# A nanobody interface with a Desulfonauticaceae cofactor biosynthesis protein

The starting design was a 120-residue nanobody set against a dinitrogenase iron-molybdenum cofactor biosynthesis domain-containing protein from Desulfonauticaceae. All structures and outcomes described here were computed, and none was tested experimentally.

Target sequence: MTKVLIPILGKEVAPRFDLALEVFIVEFDSKWKVVSSKNVILPESSGEEMCSLILKENVDIVLTNGIEDEYYNYLKWKKVKVIDNVMDNIENALAFLIREERRYE

Starting nanobody: DVQLVESGGGLVQPGGSLRLSCAASGDTFYLNSMGWYRQAPGKQRELVATITVQGKINYADSVKGRFTISRDNAKNTVYLQMNSLRPEDTAVYYCNAKGILASSSGNQYWGQGTLVTVSS

The predicted pose of the binder on its target:
């Protein structure tokens, strides 16, 4: 099981990790099939609250666009993989991740 | 972006069968829920069948037991097998793809439609 979180704005990966008010969380099985997904709306934007949510949800991988080093390094320290500078819609971002992860199977 | 092209429509007698196909472009097909909708002249577009990314299927009551939706992710194609066709099934049938976001803000794509006419 692999859990992926994406800060979102509309149909796209949010421009800034710390300013996003909504996240998409999707869980994949070992064959990279979708098991479940949900949207979570944050009451206010905060990089600290986003990091707390990521840990609370046991997220394995974050797909994001802009992220300040403070949050990037914190998540890395917590063993969360961060893929930044993702400028795409959600489906394209996920397809890219899955293609890259499947190269090593 | 996903582009959708329907095929398989035509004229068929009541009680007959047709199989519609919807070919999708791109490499994100498997991350979309797929559906078939139809619109008869002078009526609103209505849901016929959906199949989610996880494979969960839903049918409109009017077609249950007669129509079967399926998908083939390897071929980027969704199908609608229509059996026991009736004149009231006459409509333009549209393929629909909805991105993995379940909200109205998610991506949604439509094909151009394929005409099904059921007439004796």
């Amino acid at each position: 099981m692999t859990k992926v979180l994406i800060p979102i704005l509309g149909k796209e990966v949010a421009p800034r990790f710390d300013l996003a008010l909504e996240v998409f969380i999707v869980e994949f099985d070992s064959k990279w099939k979708v098991v479940s997904s949900k949207n979570v709306i944050l009451p206010e934007s905060s990089g600290e609250e986003m990091c707390s949510l990521i840990l609370k949800e046991n997220v394995d991988i974050v797909l994001t666009n802009g992220i300040e080093d403070e949050y990037y390094n914190y998540l890395k320290w917590k063993k969360v993989k961060v893929i930044d500078n993702v400028m795409d819609n959600i489906e394209n971002a996920l397809a890219f991740l899955i293609r890259e992860e499947r190269r090593y199977e | 972006d996903v582009q959708l092209v329907e095929s398989g429509g035509g004229l068929v007698q009541p009680g007959g069968s047709l199989r519609l196909s919807c070919a999708a472009s791109g490499d994100t097909f498997y991350l979309n829920s797929m559906g078939w909708y139809r619109q008869a002249p002078g009526k609103q577009r209505e849901l016929v069948a959906t199949i989610t990314v996880q494979g969960k299927i839903n049918y409109a009551d009017s077609v249950k037991g007669r129509f079967t939706i399926s998908r083939d992710n390897a071929k980027n194609t969704v199908y609608l097998q229509m059996n026991s066709l009736r004149p009231e099934d006459t409509a333009v049938y549209y393929c629909n793809a909805k991105g993995i976001l379940a909200s109205s803000s998610g991506n949604q794509y439509w094909g151009q439609g394929t005409l099904v006419t059921v007439s004796s």

Numbering runs sequentially along each chain, without an antibody scheme, and residues belong to the nanobody unless labelled as the target's.

All three binding loops reached the target. CDR1 lay along a helix, with Thr28 against target Glu91 and Asn92, Tyr30 against target Ile98, and Leu31 against target Glu91, Leu94 and Ala95. In CDR2, Val53 and Gln54 met target Val34. In CDR3, Ile100 rested on target Phe24, Glu91 and Leu94, and Leu101 on target Lys11, Phe24 and Ile90. Asn107 and the backbone of Ile100 both hydrogen-bonded to target Glu91.

Each round made replacements in the best design so far, called the parent, and was judged against it.

## CDR1 and CDR3 around the target helix

In round 1, Tyr30→Phe + Leu101→Glu was predicted to weaken binding greatly. The variant could not be placed reliably, so its contacts were unknown. Position 30 lost only a hydroxyl, whereas position 101 gained a charge where leucine had met target Phe24 and Ile90. Burying a carboxylate is usually costly, but the two effects could not be separated.

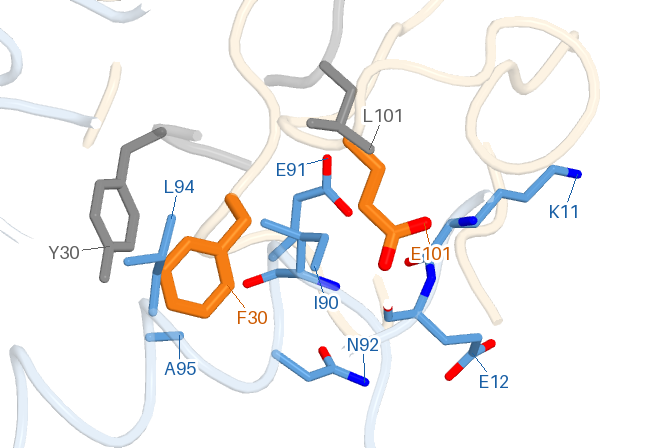
Leu101→Glu and Tyr30→Phe are overlaid on the parent's pose, with old side chains gray, new ones orange, and target residues including Lys11, Ile90 and Ala95 blue. The close-ups each come from a single predicted structure, whose polar contacts are dashed; some don't hold up in repeat predictions, and the text doesn't count them.

Round 2, Asp27→Gly + Thr28→Lys + Tyr30→Phe + Asn107→Gln, was computed to be highly unfavorable. No dependable pose emerged. All four original residues had bordered the target helix, so a longer side chain at 28 or a disturbed hydrogen bond from 107 to target Glu91 could each have contributed.

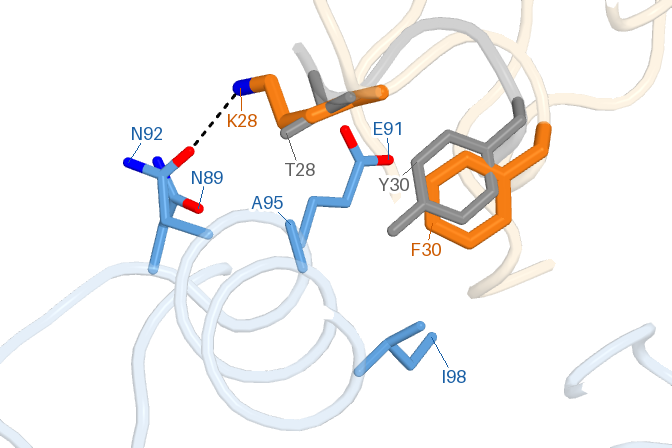
Thr28→Lys and Tyr30→Phe are shown with target Glu91, Asn92, Ala95 and Ile98.

With Tyr30→Phe + Tyr109→Leu in round 3, the modelled interaction got weaker. Tyr30 had touched target Ile98, while Tyr109 had no consistent partner on the target. With the new pose uncertain, the contacts did not explain the loss.

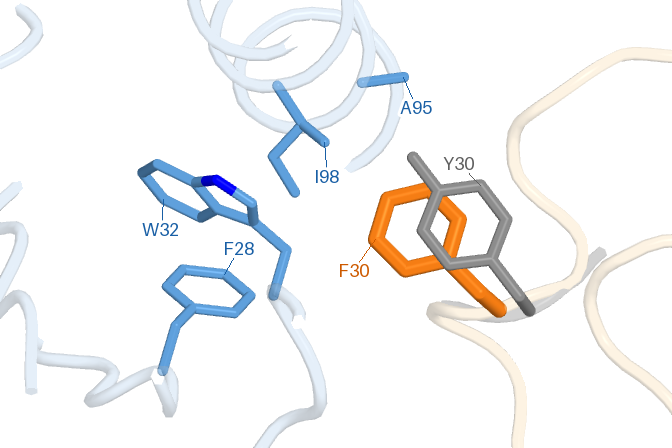
Tyr30→Phe appears beside target Phe28, Trp32, Ala95 and Ile98.

Round 4 tried Tyr30→Phe + Leu101→Pro, which was predicted to destabilize the complex severely. Again the placement was unresolved. Proline restricts the backbone and lacks leucine's reach toward target Phe24 and Ile90, although Tyr30→Phe, present in every variant so far, may have shared the blame. The starting design remained the parent.

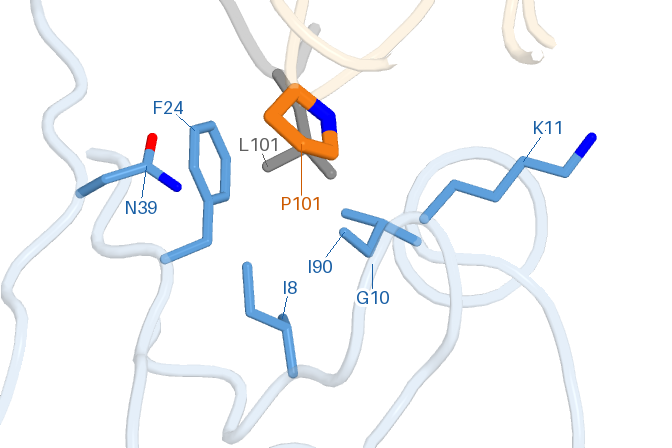
Leu101→Pro is drawn among target Ile8, Lys11, Phe24 and Ile90.

## CDR2 beside target Lys33 and Val34

In round 5, Gly55→Asp was predicted to strengthen binding. Glycine had made no lasting contact, whereas aspartate formed a salt bridge with target Lys33. Neighboring Gln54 also gained a hydrogen bond to the backbone of target Val35, suggesting that the charge pair helped seat the loop. This variant became the parent.

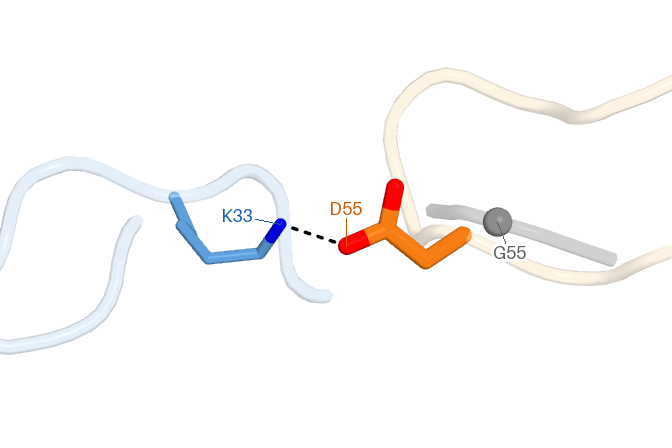
Gly55→Asp is shown with target Lys33.

Asp55→Thr, in round 6, made the modelled interaction much weaker. Threonine is polar but uncharged, so it could not preserve the salt bridge to target Lys33, and no reliable pose was found. The charge probably mattered, and Asp55 stayed.

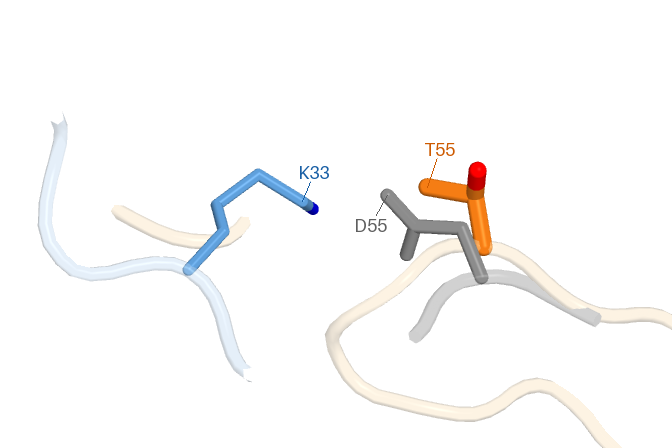
Asp55→Thr is superimposed on the parent's pose near target Lys33.

Round 7, Val53→Pro + Gln54→Glu, was computed to be favorable. Pro53 kept the contact with target Val34 and added a backbone hydrogen bond to target Lys33. Glu54 still lay against target Val34 and Val35 but lost glutamine's hydrogen bond. Farther away, Leu31 exchanged target Ala95 for target Phe28, and Ile100 lost touch with target Leu94. Proline may have stiffened the loop in a useful shape, though neither replacement was isolated. Both were carried forward.

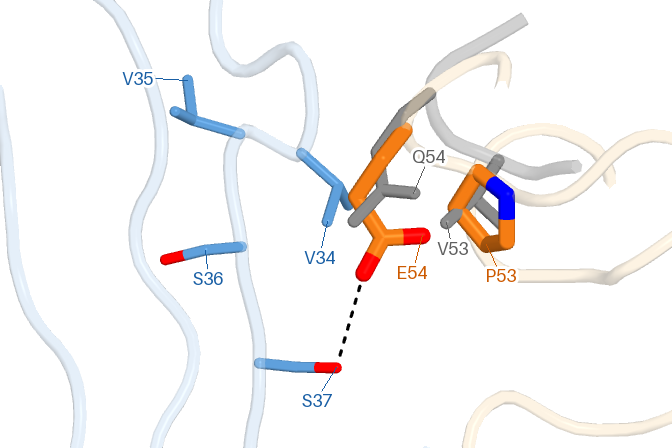
Val53→Pro and Gln54→Glu appear alongside target Val34, Val35, Ser36 and Ser37.

In round 8, Glu54→Gln + Asn107→Asp was predicted to weaken binding. Position 54 kept its neighbors. Asn107 had only grazed the target in this parent, while Asp107 formed a salt bridge with target Lys11 but also approached the like-charged target Glu91. Pro53 lost its hydrogen bond, and Leu101 lost a contact with target Ile8. Repulsion or these losses may have outweighed the new bridge, and the pair was dropped.

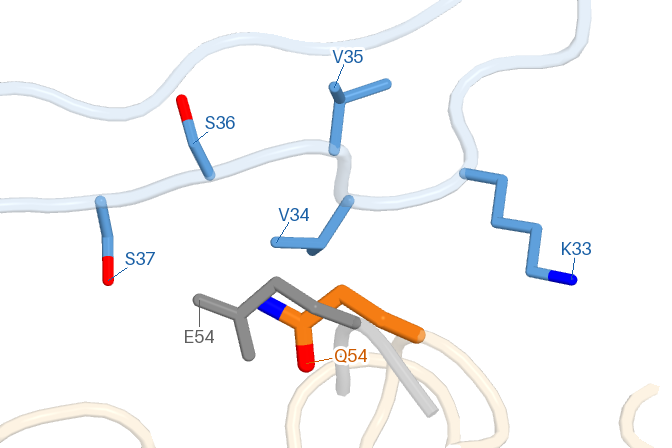
Glu54→Gln is drawn beside the target segment from Lys33 to Ser37.

Round 9 combined Glu54→Gln + Asp55→Gly and was computed to be strongly unfavorable. Gln54 still met target Val34 and Val35, but both the salt bridge and the Pro53 hydrogen bond to target Lys33 disappeared. Ile100 regained target Leu94, evidently without making up the difference. Read with rounds 5 and 6, this pointed again to Asp55, and the parent was retained.

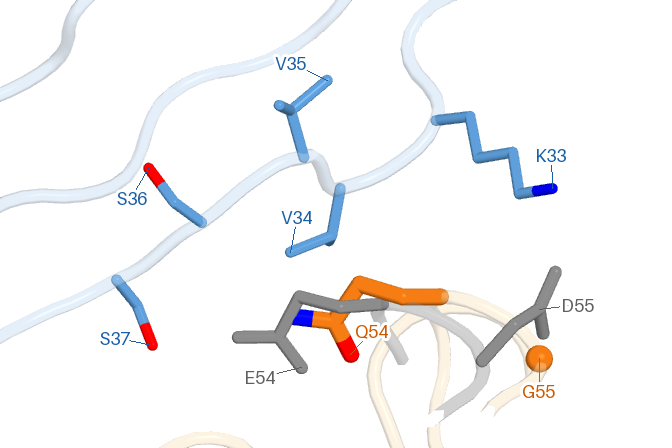
Glu54→Gln and Asp55→Gly are shown with target Lys33 through Ser37.

## Side-chain size in CDR1 and CDR3

In round 10, Tyr30→Gly + Ala102→Lys was predicted to stabilize the complex. Gly30 gave up the contact with target Ile98 and only brushed target Val34. Lys102 just reached target Ser37, where alanine had had no regular partner, and Leu31 recovered target Ala95. Removing the ring may have let CDR1 settle, but the credit could not be divided. The aromatic contact was at least dispensable in this pairing, which became the parent.

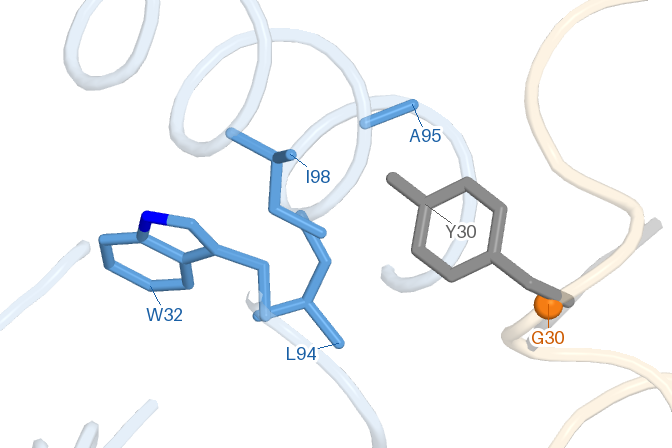
Tyr30→Gly appears with target Trp32, Leu94, Ala95 and Ile98.

Leu31→Trp in round 11 left the modelled interaction far weaker. Leucine had fitted among target Phe28, Glu91, Leu94 and Ala95, whereas the tryptophan variant had no trustworthy pose. The indole was probably too large for that space, and leucine was kept.

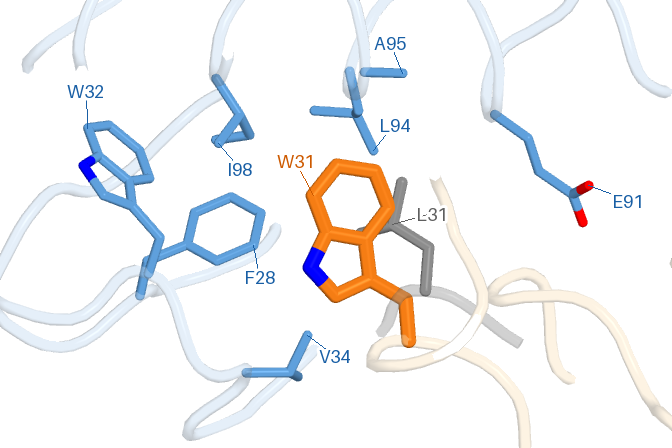
Leu31→Trp is drawn among target Phe28, Glu91, Leu94 and Ala95.

Round 12, Thr28→Ile + Pro53→Leu + Asp55→Thr + Leu101→Glu, was predicted to destabilize the complex greatly. The variant could not be positioned with confidence and was discarded. It altered residues touching target Glu91 and Val34, removed the acid paired with target Lys33, and charged a largely nonpolar contact. Asp55→Thr had been damaging alone, but each replacement's share here was unknown.

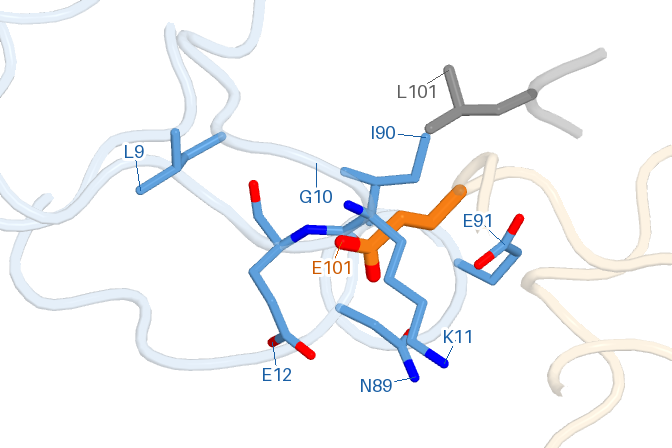
Leu101→Glu is overlaid on the parent's pose near target Lys11, Glu12, Ile90 and Glu91.

In round 13, Leu101→Phe was computed to be very unfavorable. Phenylalanine kept leucine's contacts with target Ile8, Lys11, Phe24 and Ile90, added target Gly10 and Asn39, and made a backbone hydrogen bond to target Glu91. Ile100 also reached target Val34. These gains did not explain the outcome; perhaps the rigid ring crowded a site that suited leucine. Leu101 stayed.

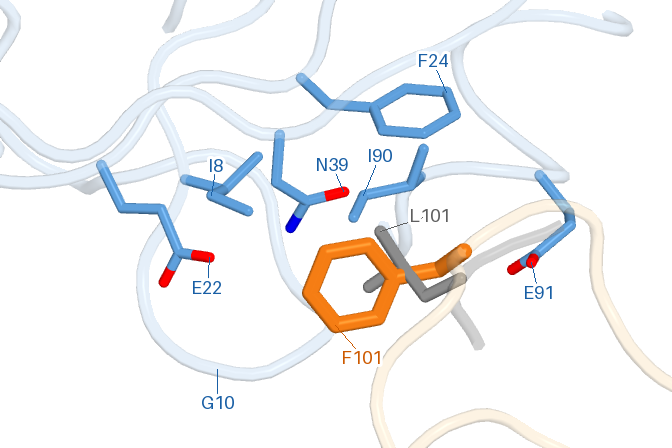
Leu101→Phe is shown with target Ile8, Gly10, Phe24, Asn39 and Ile90.

Leu31→Gln + Leu101→Tyr, in round 14, was predicted to weaken binding sharply. No clear pose resulted, and neither replacement was kept. Glutamine brought a polar amide to the position facing target Phe28 and Leu94, while tyrosine brought bulk and a hydroxyl to the one facing target Phe24 and Ile90. Either could have spoiled the nonpolar fit.

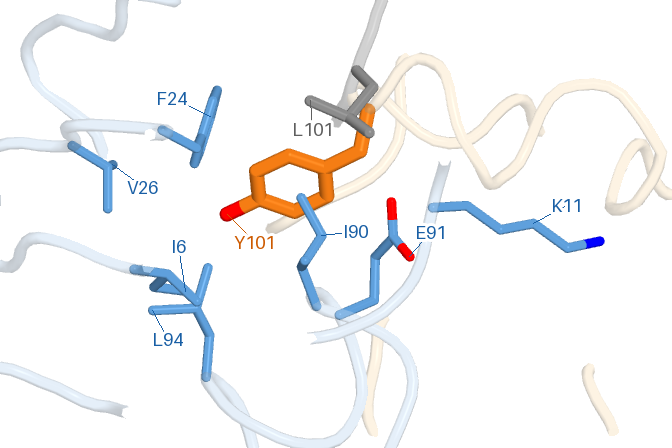
Leu101→Tyr is superimposed on the parent's pose beside target Phe24, Val26, Ile90 and Leu94.

With Gly99→Ala in round 15, the modelled interaction became much weaker. Glycine had scarcely met target Glu91, but alanine pressed against it. Leu101 gained a backbone hydrogen bond to that glutamate and Ile100 reached target Val34, while Asn107 lost its hydrogen bond to target Glu91. A single methyl group apparently disturbed this polar arrangement, so Gly99 remained.

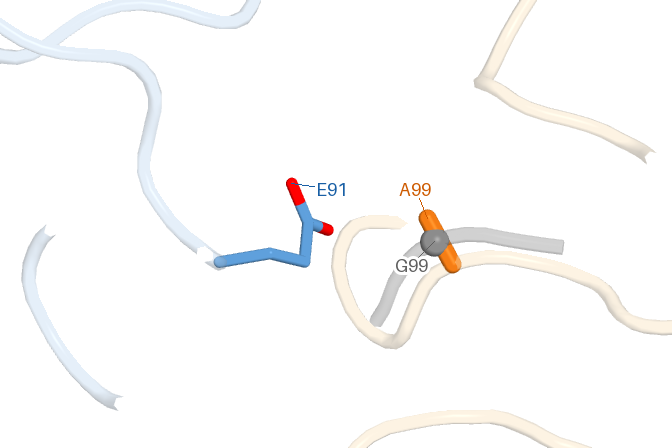
Gly99→Ala appears next to target Glu91.

## The margins of the interface

Round 16, Asn32→Leu + Lys56→Thr + Ile57→Thr + Gln108→Glu, was predicted to strengthen binding. Position 32 only skimmed target Glu91 before and after, and the other three made no persistent target contact in either form. Elsewhere, Glu54 gained target Ser36 and Lys102 hydrogen-bonded to target Ser37. The benefit was presumably indirect and could not be assigned to one replacement. All four were kept.

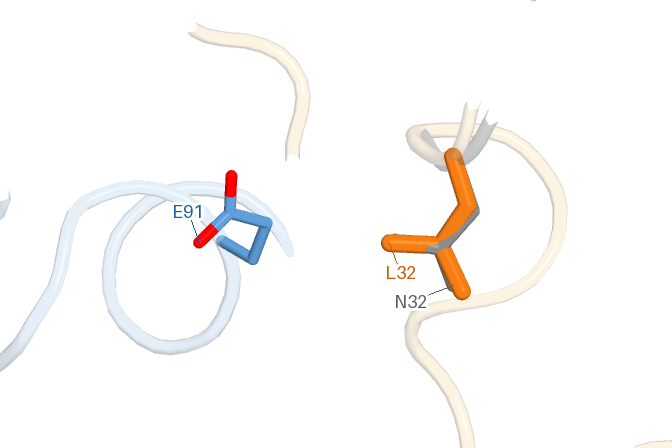
Asn32→Leu is drawn with target Glu91.

## The whole interface

The round 16 variant was the best overall, with a confidently modelled interface and much stronger predicted binding than the starting design. It carried Tyr30→Gly + Asn32→Leu + Val53→Pro + Gln54→Glu + Gly55→Asp + Lys56→Thr + Ile57→Thr + Ala102→Lys + Gln108→Glu.

Final nanobody: DVQLVESGGGLVQPGGSLRLSCAASGDTFGLLSMGWYRQAPGKQRELVATITPEDTTNYADSVKGRFTISRDNAKNTVYLQMNSLRPEDTAVYYCNAKGILKSSSGNEYWGQGTLVTVSS

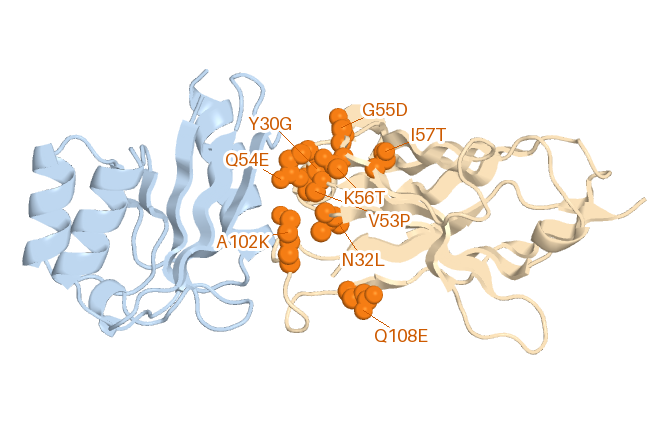
The final complex shows the target in pale blue and the nanobody in pale orange, with side chains that differ from the start as orange spheres.

The predictions favored medium-sized aliphatic side chains on this target's nonpolar surface: Leu31 against target Phe28 and Leu94, and Leu101 against target Ile8, Phe24 and Ile90. Ile100 also covered target Phe24 and Leu94, though it was never varied. Among polar contacts, the clearest preference was for an acid at 55, opposite target Lys33. Around target Glu91, the models favored glycine at 99 and retained a neutral, hydrogen-bonding asparagine at 107.

Pro53 and Glu54 along target Lys33 to Ser36, Lys102 at target Ser37, and Gly30 were supported only in combinations. Asp27 paired with target Arg99 in the final model but was never changed alone.

The predictions argued against tryptophan at 31, phenylalanine at 101, alanine at 99 and loss of the charge at 55. Less directly, they discouraged polar groups at either leucine, proline at 101 and an acid at 107 near target Glu91. Added contacts were a poor guide by themselves, since the models appeared to reward side chains whose size and charge matched their surroundings.